Designing a minibinder for nucleoside diphosphate kinase

Nucleoside diphosphate kinase is an enzyme that transfers phosphate between nucleotides.

Target sequence: MSQTERTFIAIKPDGVQRGLVSNIIGRFEKRGYKLVAIKLVQATEALLNEHYAEHVGKPFFPKMCNFMMSGPIVAMVWEGKDVVKQGRKMLGATNPQDSDMGTIRGDFGIDLGRNVCHGSDSVASAEREIKIWFNENEIVNWSANQSIWIYE

The site combines loops and helices, with nonpolar side chains such as Phe60, Met64 and Leu112 among charged ones such as Lys12, Lys63, Arg88 and Asp121. The binder, a helical protein of 90 residues, meets it through its second and third helices.

Starting binder: RKLTKAERKELLKEMKRIFKQFEKEAKKVVKKKKQEELAEEFFFQLDELFEFFLVDLMEGGEDLLTDAEVILQSAFQKYEEFVEKVKANQ

Predicted structure:
Amino acid sequence: MSQTERTFIAIKPDGVQRGLVSNIIGRFEKRGYKLVAIKLVQATEALLNEHYAEHVGKPFFPKMCNFMMSGPIVAMVWEGKDVVKQGRKMLGATNPQDSDMGTIRGDFGIDLGRNVCHGSDSVASAEREIKIWFNENEIVNWSANQSIWIYE
Amino acid sequence: RKLTKAERKELLKEMKRIFKQFEKEAKKVVKKKKQEELAEEFFFQLDELFEFFLVDLMEGGEDLLTDAEVILQSAFQKYEEFVEKVKANQ
């Protein structure tokens, strides 16, 4: 069912260091998406090897791992209609300079290599990434009383 | 060996140009609306590879030029895969 679609959203170490956590959570909540998992996590090499599995063994991969392990990450799962595609639109373009005003990266990002956040690129990727970052018992199935005001 | 500040700036400029060229070439391949989703997937893969380059660039290591070459090889491989998917959707 389309309203049960989920996406993985991460606030990367630069976003956490810049104190953007509450702003980013607020964007998704005000849009009407339901938060079903959240944690502050220190990434490990094992976790990143799974997340970036197709890049493991590439010579450029270790430096990305170093960046992603340089500080805590806020990992989140958001649920709602079309949330994968809409979540990526809310984040904005990967290059913050190409991101529209009103998007997270357009409002808060300046440089290419400091783009604040990550969002799944497809439903399939979202399902994979959620399983990598969260155990099933860390995801909460709950009913939002406001759903009748968000969906027809 | 480490690239100088000027050499890193020039590398960034060239990598930007090349990645933009990949996007231009991909747009020429798309003829139908169904193929636009394949192009979006390719653009995401390019963006991820460029992010790897930018993180590498900021670290400024001795292997930056070699890493950039491997990143470009990966981008070209993804482009070829994209073209094959488009052909399969004719």
């Amino acid at each position: 069912m389309s309203q049960t679609e989920r996406t993985f959203i991460a606030i990367k170490p630069d976003g956490v260091q810049r104190g953007l956590v509450s702003n980013i959570i607020g964007r998704f909540e005000k849009r009407g998406y339901k938060l079903v998992a959240i944690k502050l996590v220190q990434a490990t090499e094992a976790l990143l090897n799974e997340h970036y599995a197709e890049h493991v063994g590439k010579p450029f991969f270790p430096k990305m791992c170093n960046f992603m392990m340089s500080g805590p990450i806020v990992a989140m799962v958001w649920e709602g209609k079309d949330v994968v595609k809409q979540g990526r639109k809310m984040l904005g373009a990967t290059n913050p300079q190409d991101s529209d005003m009103g998007t997270i990266r357009g409002d808060f990002g300046i440089d290419l290599g400091r783009n604040v956040c990550h969002g799944s690129d497809s439903v399939a990727s979202a399902e994979r990434e959620i399983k990598i970052w969260f155990n099933e018992n860390e995801i909460v199935n709950w009913s939002a009383n406001q759903s009748i005001w968000i969906y027809e | 060996r480490k690239l100088t500040k000027a050499e890193r700036k020039e590398l960034l400029k060239e990598m930007k140009r090349i990645f933009k060229q990949f996007e231009k070439e991909a747009k020429k391949v798309v003829k139908k609306k169904k193929q636009e989703e394949l192009a979006e997937e390719f653009f995401f893969q390019l963006d991820e590879l460029f992010e790897f380059f930018l993180v590498d660039l900021m670290e400024g290591g001795e292997d930056l030029l070699t890493d950039a070459e491997v990143i470009l090889q990966s981008a070209f491989q993804k482009y070829e895969e994209f073209v094959e998917k488009v052909k399969a959707n004719q």

All structures and binding effects here are computed estimates, which only experiments could confirm. Each variant is made from the best design so far and compared with it.

Q: Binder Glu51, in helix 2, forms a salt bridge with target Lys12, hydrogen-bonds to Asn115 and touches Met64 and Thr94. Binder Val70, in helix 3, rests on target Pro59 and Phe60. What does Glu51Asp/Val70Ser do?

A: Computed binding goes up, and both replacements are kept. The smaller side chains retain the same partners, while binder Leu54 gains contact with target Asn95. The shorter acid may let helix 2 settle more snugly, but neither replacement is tested alone.

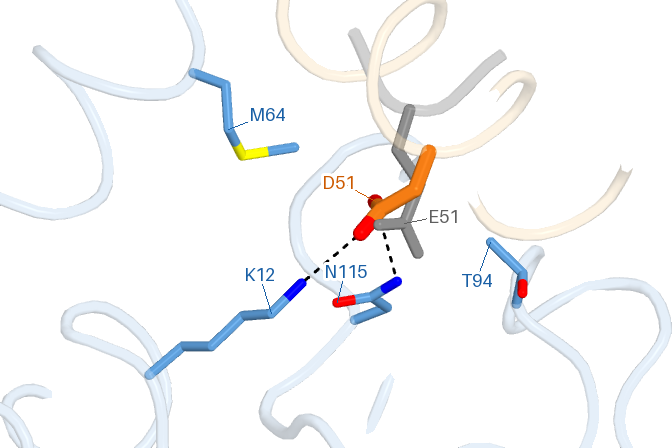
Glu51Asp beside target Lys12, Met64, Thr94 and Asn115, with the old side chain gray, the new one orange and target residues blue. These views use one predicted model apiece and draw its polar contacts as dashes; the text goes by what most predictions agree on, which may be fewer bonds.

Q: Binder Phe52, in helix 2, nestles among target Tyr52, His55, Phe60, Phe61 and Met64. Binder Ser70 lies against target Pro59 and Phe60. How does Phe52Tyr/Ser70Trp fare?

A: It ranks far worse and is dropped. No reliable bound arrangement emerges, so the new contacts are unknown. A hydroxyl in a largely nonpolar pocket or a bulky ring in serine's place could each disrupt the fit.

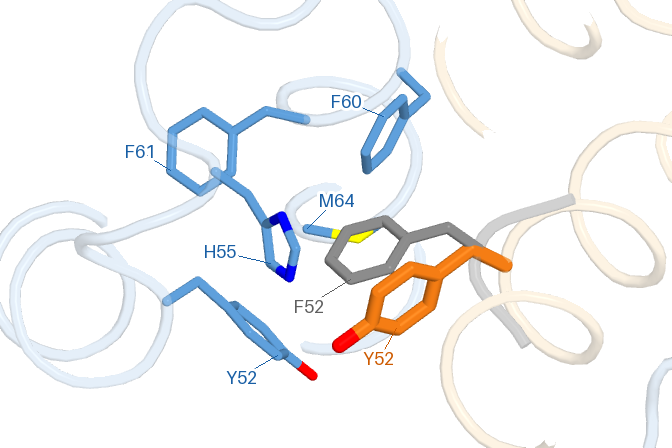
Phe52Tyr with target Tyr52, His55, Phe60, Phe61 and Met64.

Q: Binder Asp47, in helix 2, pairs with target Arg88, and binder Ile71, in helix 3, touches target Phe60. What follows from Asp47Ser/Ile71Trp?

A: The predicted effect is strongly negative, so neither is kept. Ser47 loses the salt bridge and only grazes target Ala93, Thr94 and Pro96. Trp71 reaches target Met64 as well as Phe60, but the binder shifts, losing contacts with target His55. Both lost charge and added bulk may contribute.

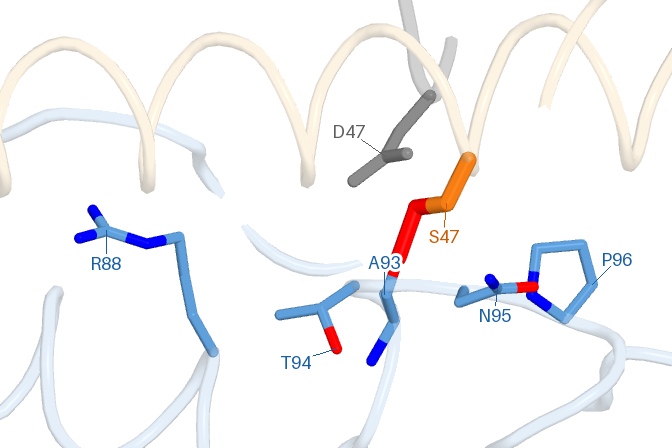
Asp47Ser near target Arg88, Ala93, Thr94 and Pro96.

Q: Binder Phe44, in helix 2, lies against target Arg88 and Asp121. Binder Ser74, in helix 3, hydrogen-bonds to target Lys58. What about Phe44His/Ser74Thr?

A: This variant ranks better and becomes the best design so far. His44 hydrogen-bonds to the backbone of target Asp121, which phenylalanine's ring cannot do, and Thr74 preserves the bond to Lys58. The added bond is a plausible source of the gain.

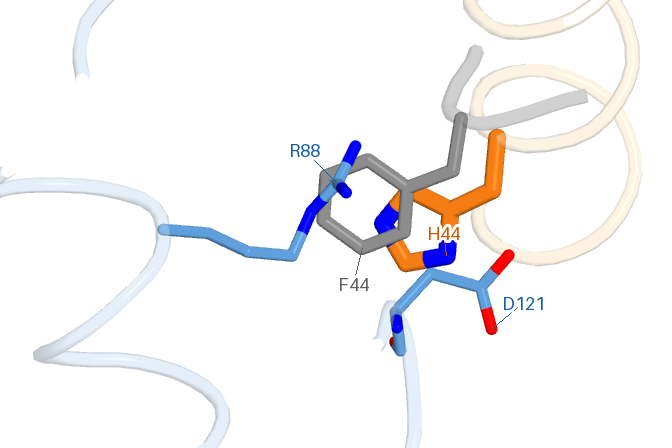
Phe44His with target Arg88 and Asp121.

Q: Binder Met58, in helix 2, covers target Asp111, Leu112 and Gly113, while binder Ile71 touches target Phe60. How does Met58Arg/Ile71Val compare?

A: Computed binding goes down sharply, and the variant is set aside. Val71 still touches Phe60, but Arg58 sits next to target Arg114. The binder moves, breaking the His44 hydrogen bond and the Asp47 salt bridge. Repulsion between the arginines is the likely cause.

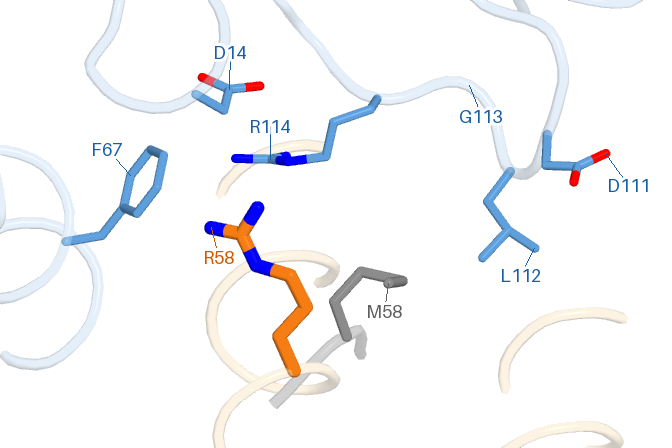
Met58Arg near target Asp111, Leu112, Gly113 and Arg114.

Q: Binder His44 bonds to the backbone of target Asp121, and binder Glu59, in helix 2, leans on target Lys63. What does His44Phe/Glu59Gln do?

A: The predicted effect is negative, so the best design so far stands. Gln59 gains a hydrogen bond to the Lys63 backbone. Phe44 touches target Arg88, Gly119 and Asp121 without histidine's bond, and binder Asp47 loses its salt bridge to Arg88. These polar losses may outweigh the gains.

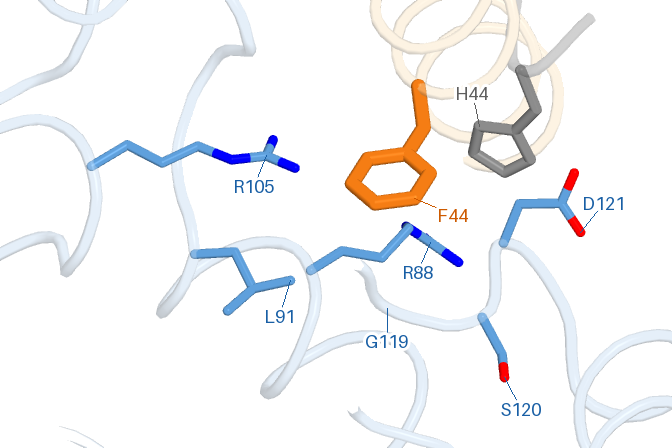
His44Phe with target Arg88, Gly119 and Asp121.

Q: Binder Asp47 pairs with target Arg88, and binder Ser70 contacts target Pro59 and Phe60. Where does Asp47Ser/Ser70Val rank?

A: It ranks far worse and is discarded. Val70 keeps serine's partners, while Ser47 trades the salt bridge for a hydrogen bond to target Thr94. Both variants with Ser47 fall steeply, suggesting that the charge matters, although each carries a second replacement.

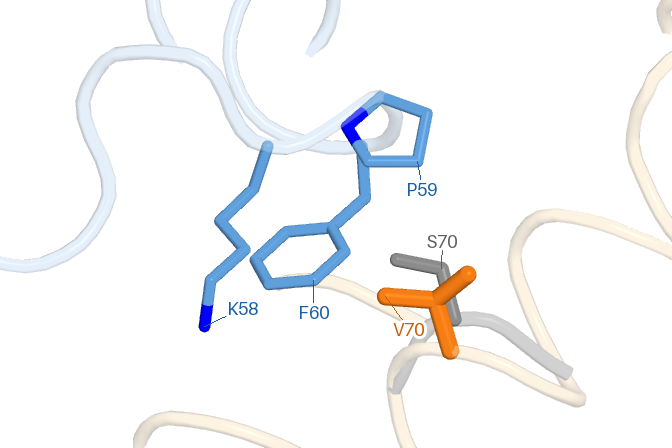
Ser70Val beside target Lys58, Pro59 and Phe60.

Q: Binder Val29, in helix 1, has no lasting target contact. Binder Asp56, in helix 2, forms a salt bridge with target Lys63. What comes of Val29Leu/Asp56Asn?

A: The predicted effect is positive, and both are carried forward. Asn56 gives up the salt bridge but still touches Lys63, and now contacts target Phe60 and hydrogen-bonds to its backbone. Binder Gly60 also gains a backbone hydrogen bond to Lys63. An amide can donate a bond where aspartate cannot, which may explain the gain, though Leu29, still away from the target, could help indirectly.

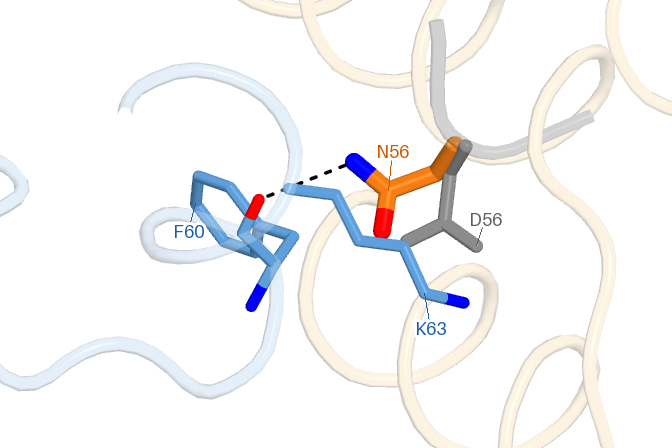
Asp56Asn with target Phe60 and Lys63.

Q: Binder Glu37, in helix 2, and Thr66, in helix 3, make no persistent contact with the target. What does Glu37Lys/Thr66Glu do?

A: Computed binding is essentially unchanged, and the variant is not adopted. Neither new side chain engages the target, which probably explains why the altered charges matter little.

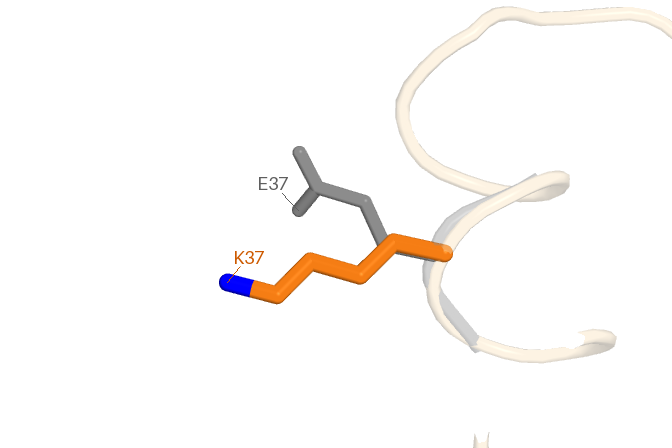
Glu37Lys, with no target residue near enough to draw.

Q: Binder Phe52 fills the pocket of target Tyr52, His55, Phe60, Phe61 and Met64, and binder Asn56 bonds to the backbone of that Phe60. How does Phe52Met/Asn56Ile fare?

A: Computed binding goes down a long way, so both are rejected. Met52 no longer reaches target Phe61, and Ile56 touches target Phe60 and Lys63 without a hydrogen bond. Binder Leu49 also loses contact with Phe60. Poorer pocket filling, the missing bond or both could be responsible.

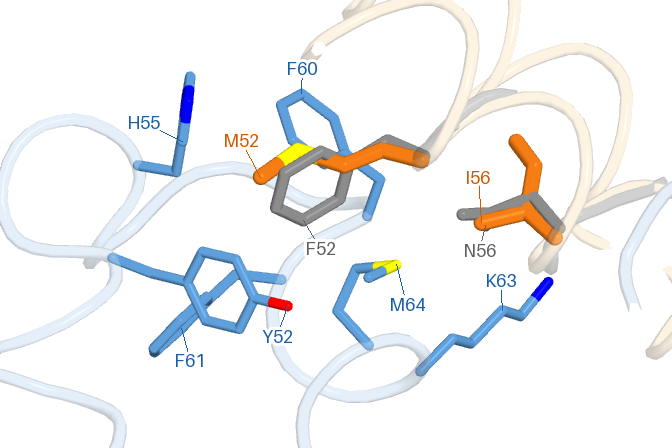
Phe52Met/Asn56Ile with target Tyr52, His55, Phe60, Phe61, Lys63 and Met64.

Q: Binder Leu12, in helix 1, touches target Leu112. Binder Gly60, in the loop after helix 2, bonds through its backbone to target Lys63. What about Leu12Met/Gly60Ala?

A: The variant ranks worse and is not kept. Met12 still touches Leu112, but Ala60 loses its hold on the target. Glycine can adopt backbone angles that other residues resist, and this loop may need them.

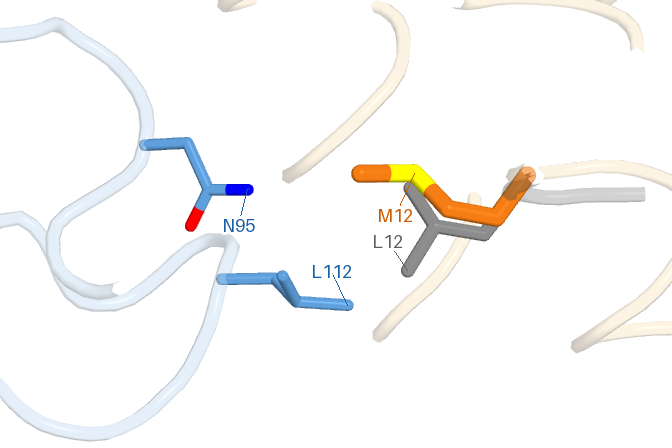
Leu12Met near target Asn95 and Leu112.

Q: Binder Lys20, in helix 1, has no regular target partner, while binder His44 bonds to the backbone of target Asp121. What follows from Lys20Arg/His44Phe?

A: Computed binding goes down, and neither is retained. Arg20 only brushes target Asp98. Phe44 rests on target Arg88 and Asp121 without the hydrogen bond. With little else changing, the missing bond is the likelier cause.

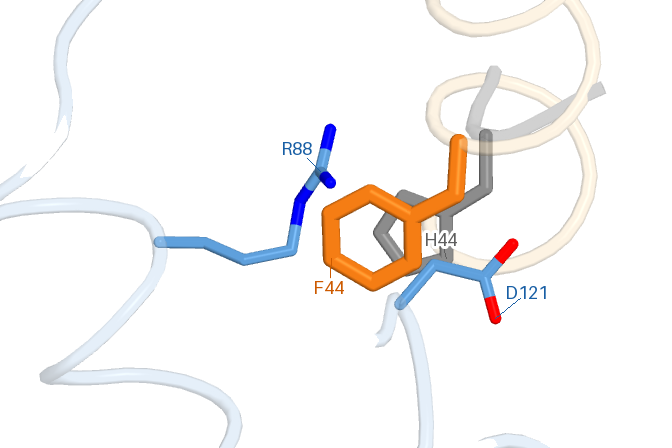
His44Phe beside target Arg88 and Asp121.

Q: Binder Arg8, in helix 1, makes no sustained target contact, and binder Ile71 touches target Phe60. How does Arg8Lys/Ile71Val compare?

A: It ranks about level, leaving the best design so far in place. Lys8 stays clear of the target, and Val71 maintains the Phe60 contact. Valine thus seems tolerated, which points to Arg58 as the problem in Met58Arg/Ile71Val.

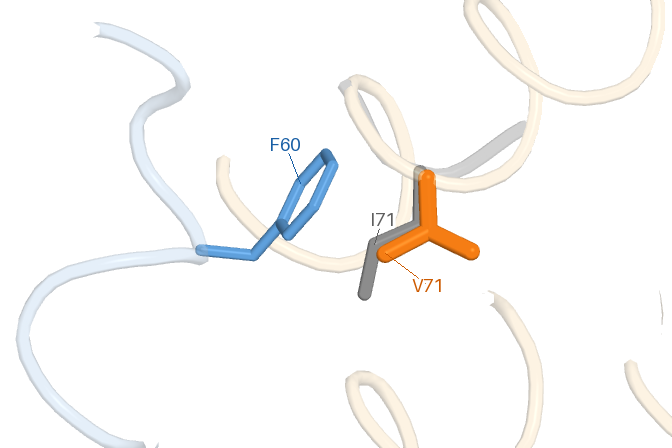
Ile71Val next to target Phe60.

Q: Binder His44 bonds to the backbone of target Asp121, and binder Asp63, in the loop before helix 3, pairs with target Lys63. What does His44Tyr/Asp63Glu do?

A: The predicted effect is negative, and the variant is dropped. Tyr44 touches target Arg88 and Asp121 but makes no hydrogen bond, and Glu63 loses the salt bridge despite keeping its charge. Either loss could count, and both suggest that a polar group needs the right reach.

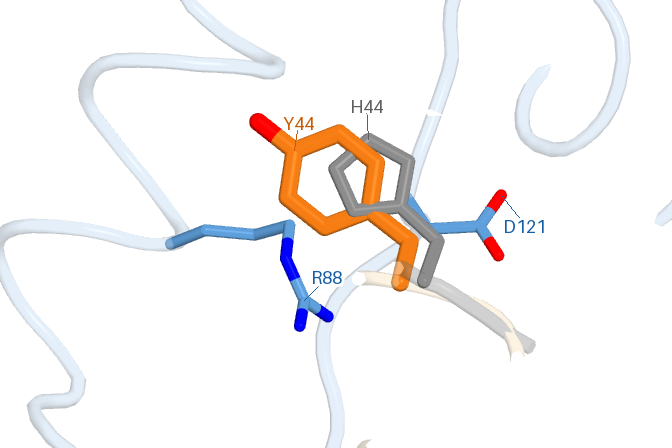
His44Tyr with target Arg88 and Asp121.

Q: Binder Leu12 rests on target Leu112, and the binder's Gly60 backbone bonds to target Lys63. Where does Leu12Val/Gly60Thr rank?

A: It ranks far worse and is set aside. Val12 still touches Leu112, while Thr60, like alanine, loses the bond. Branched threonine may strain the loop more, but position 12 changes in both variants, so glycine's role remains an inference.

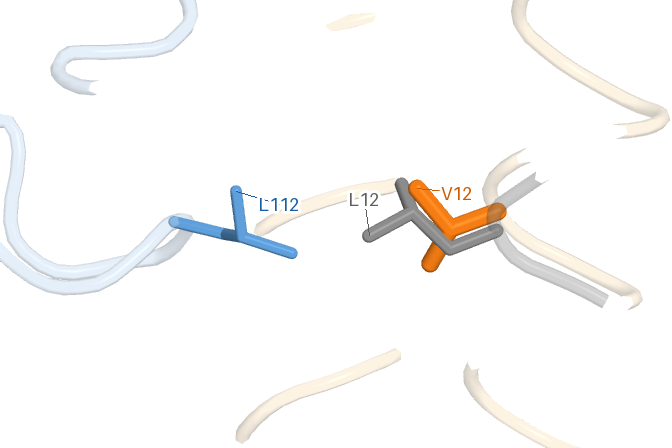
Leu12Val beside target Leu112.

The best design overall carries Val29Leu/Phe44His/Glu51Asp/Asp56Asn/Val70Ser/Ser74Thr. Its computed binding ranks far better than the start's, and its interface is predicted with confidence.

Final binder: RKLTKAERKELLKEMKRIFKQFEKEAKKLVKKKKQEELAEEFFHQLDELFDFFLVNLMEGGEDLLTDAESILQTAFQKYEEFVEKVKANQ

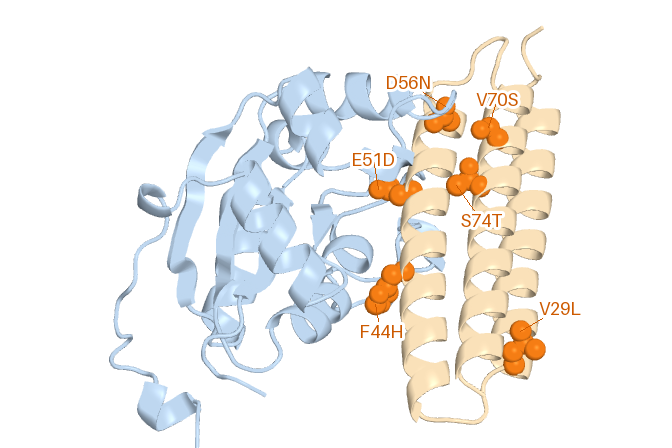
The final complex, with the target pale blue, the binder pale orange and side chains that differ from the start as orange spheres.

The predictions favor a nonpolar core bordered by well-placed polar groups, with the caveat that every replacement is tested in a pair. Binder helix 2 carries most of the interface. It does best with Phe52 in the aromatic pocket, aspartates at 47 and 51 facing target Arg88 and Lys12, and His44 and Asn56 bonding to the target backbone at Asp121 and Phe60. Nonpolar binder residues Leu49, Leu54 and Val55 complete the core.

In the binder's loop, the favored residues are Gly60 and Asp63, both engaging target Lys63. Helix 3 suits a small Ser70 and isoleucine or valine at 71 against target Phe60, with a hydroxyl at 74 for target Lys58. The predictions argue against a positive charge at binder 58 near target Arg114, tryptophan at 70 or 71, phenylalanine or tyrosine at 44, loss of the acid at 47, and replacing Phe52 or Gly60.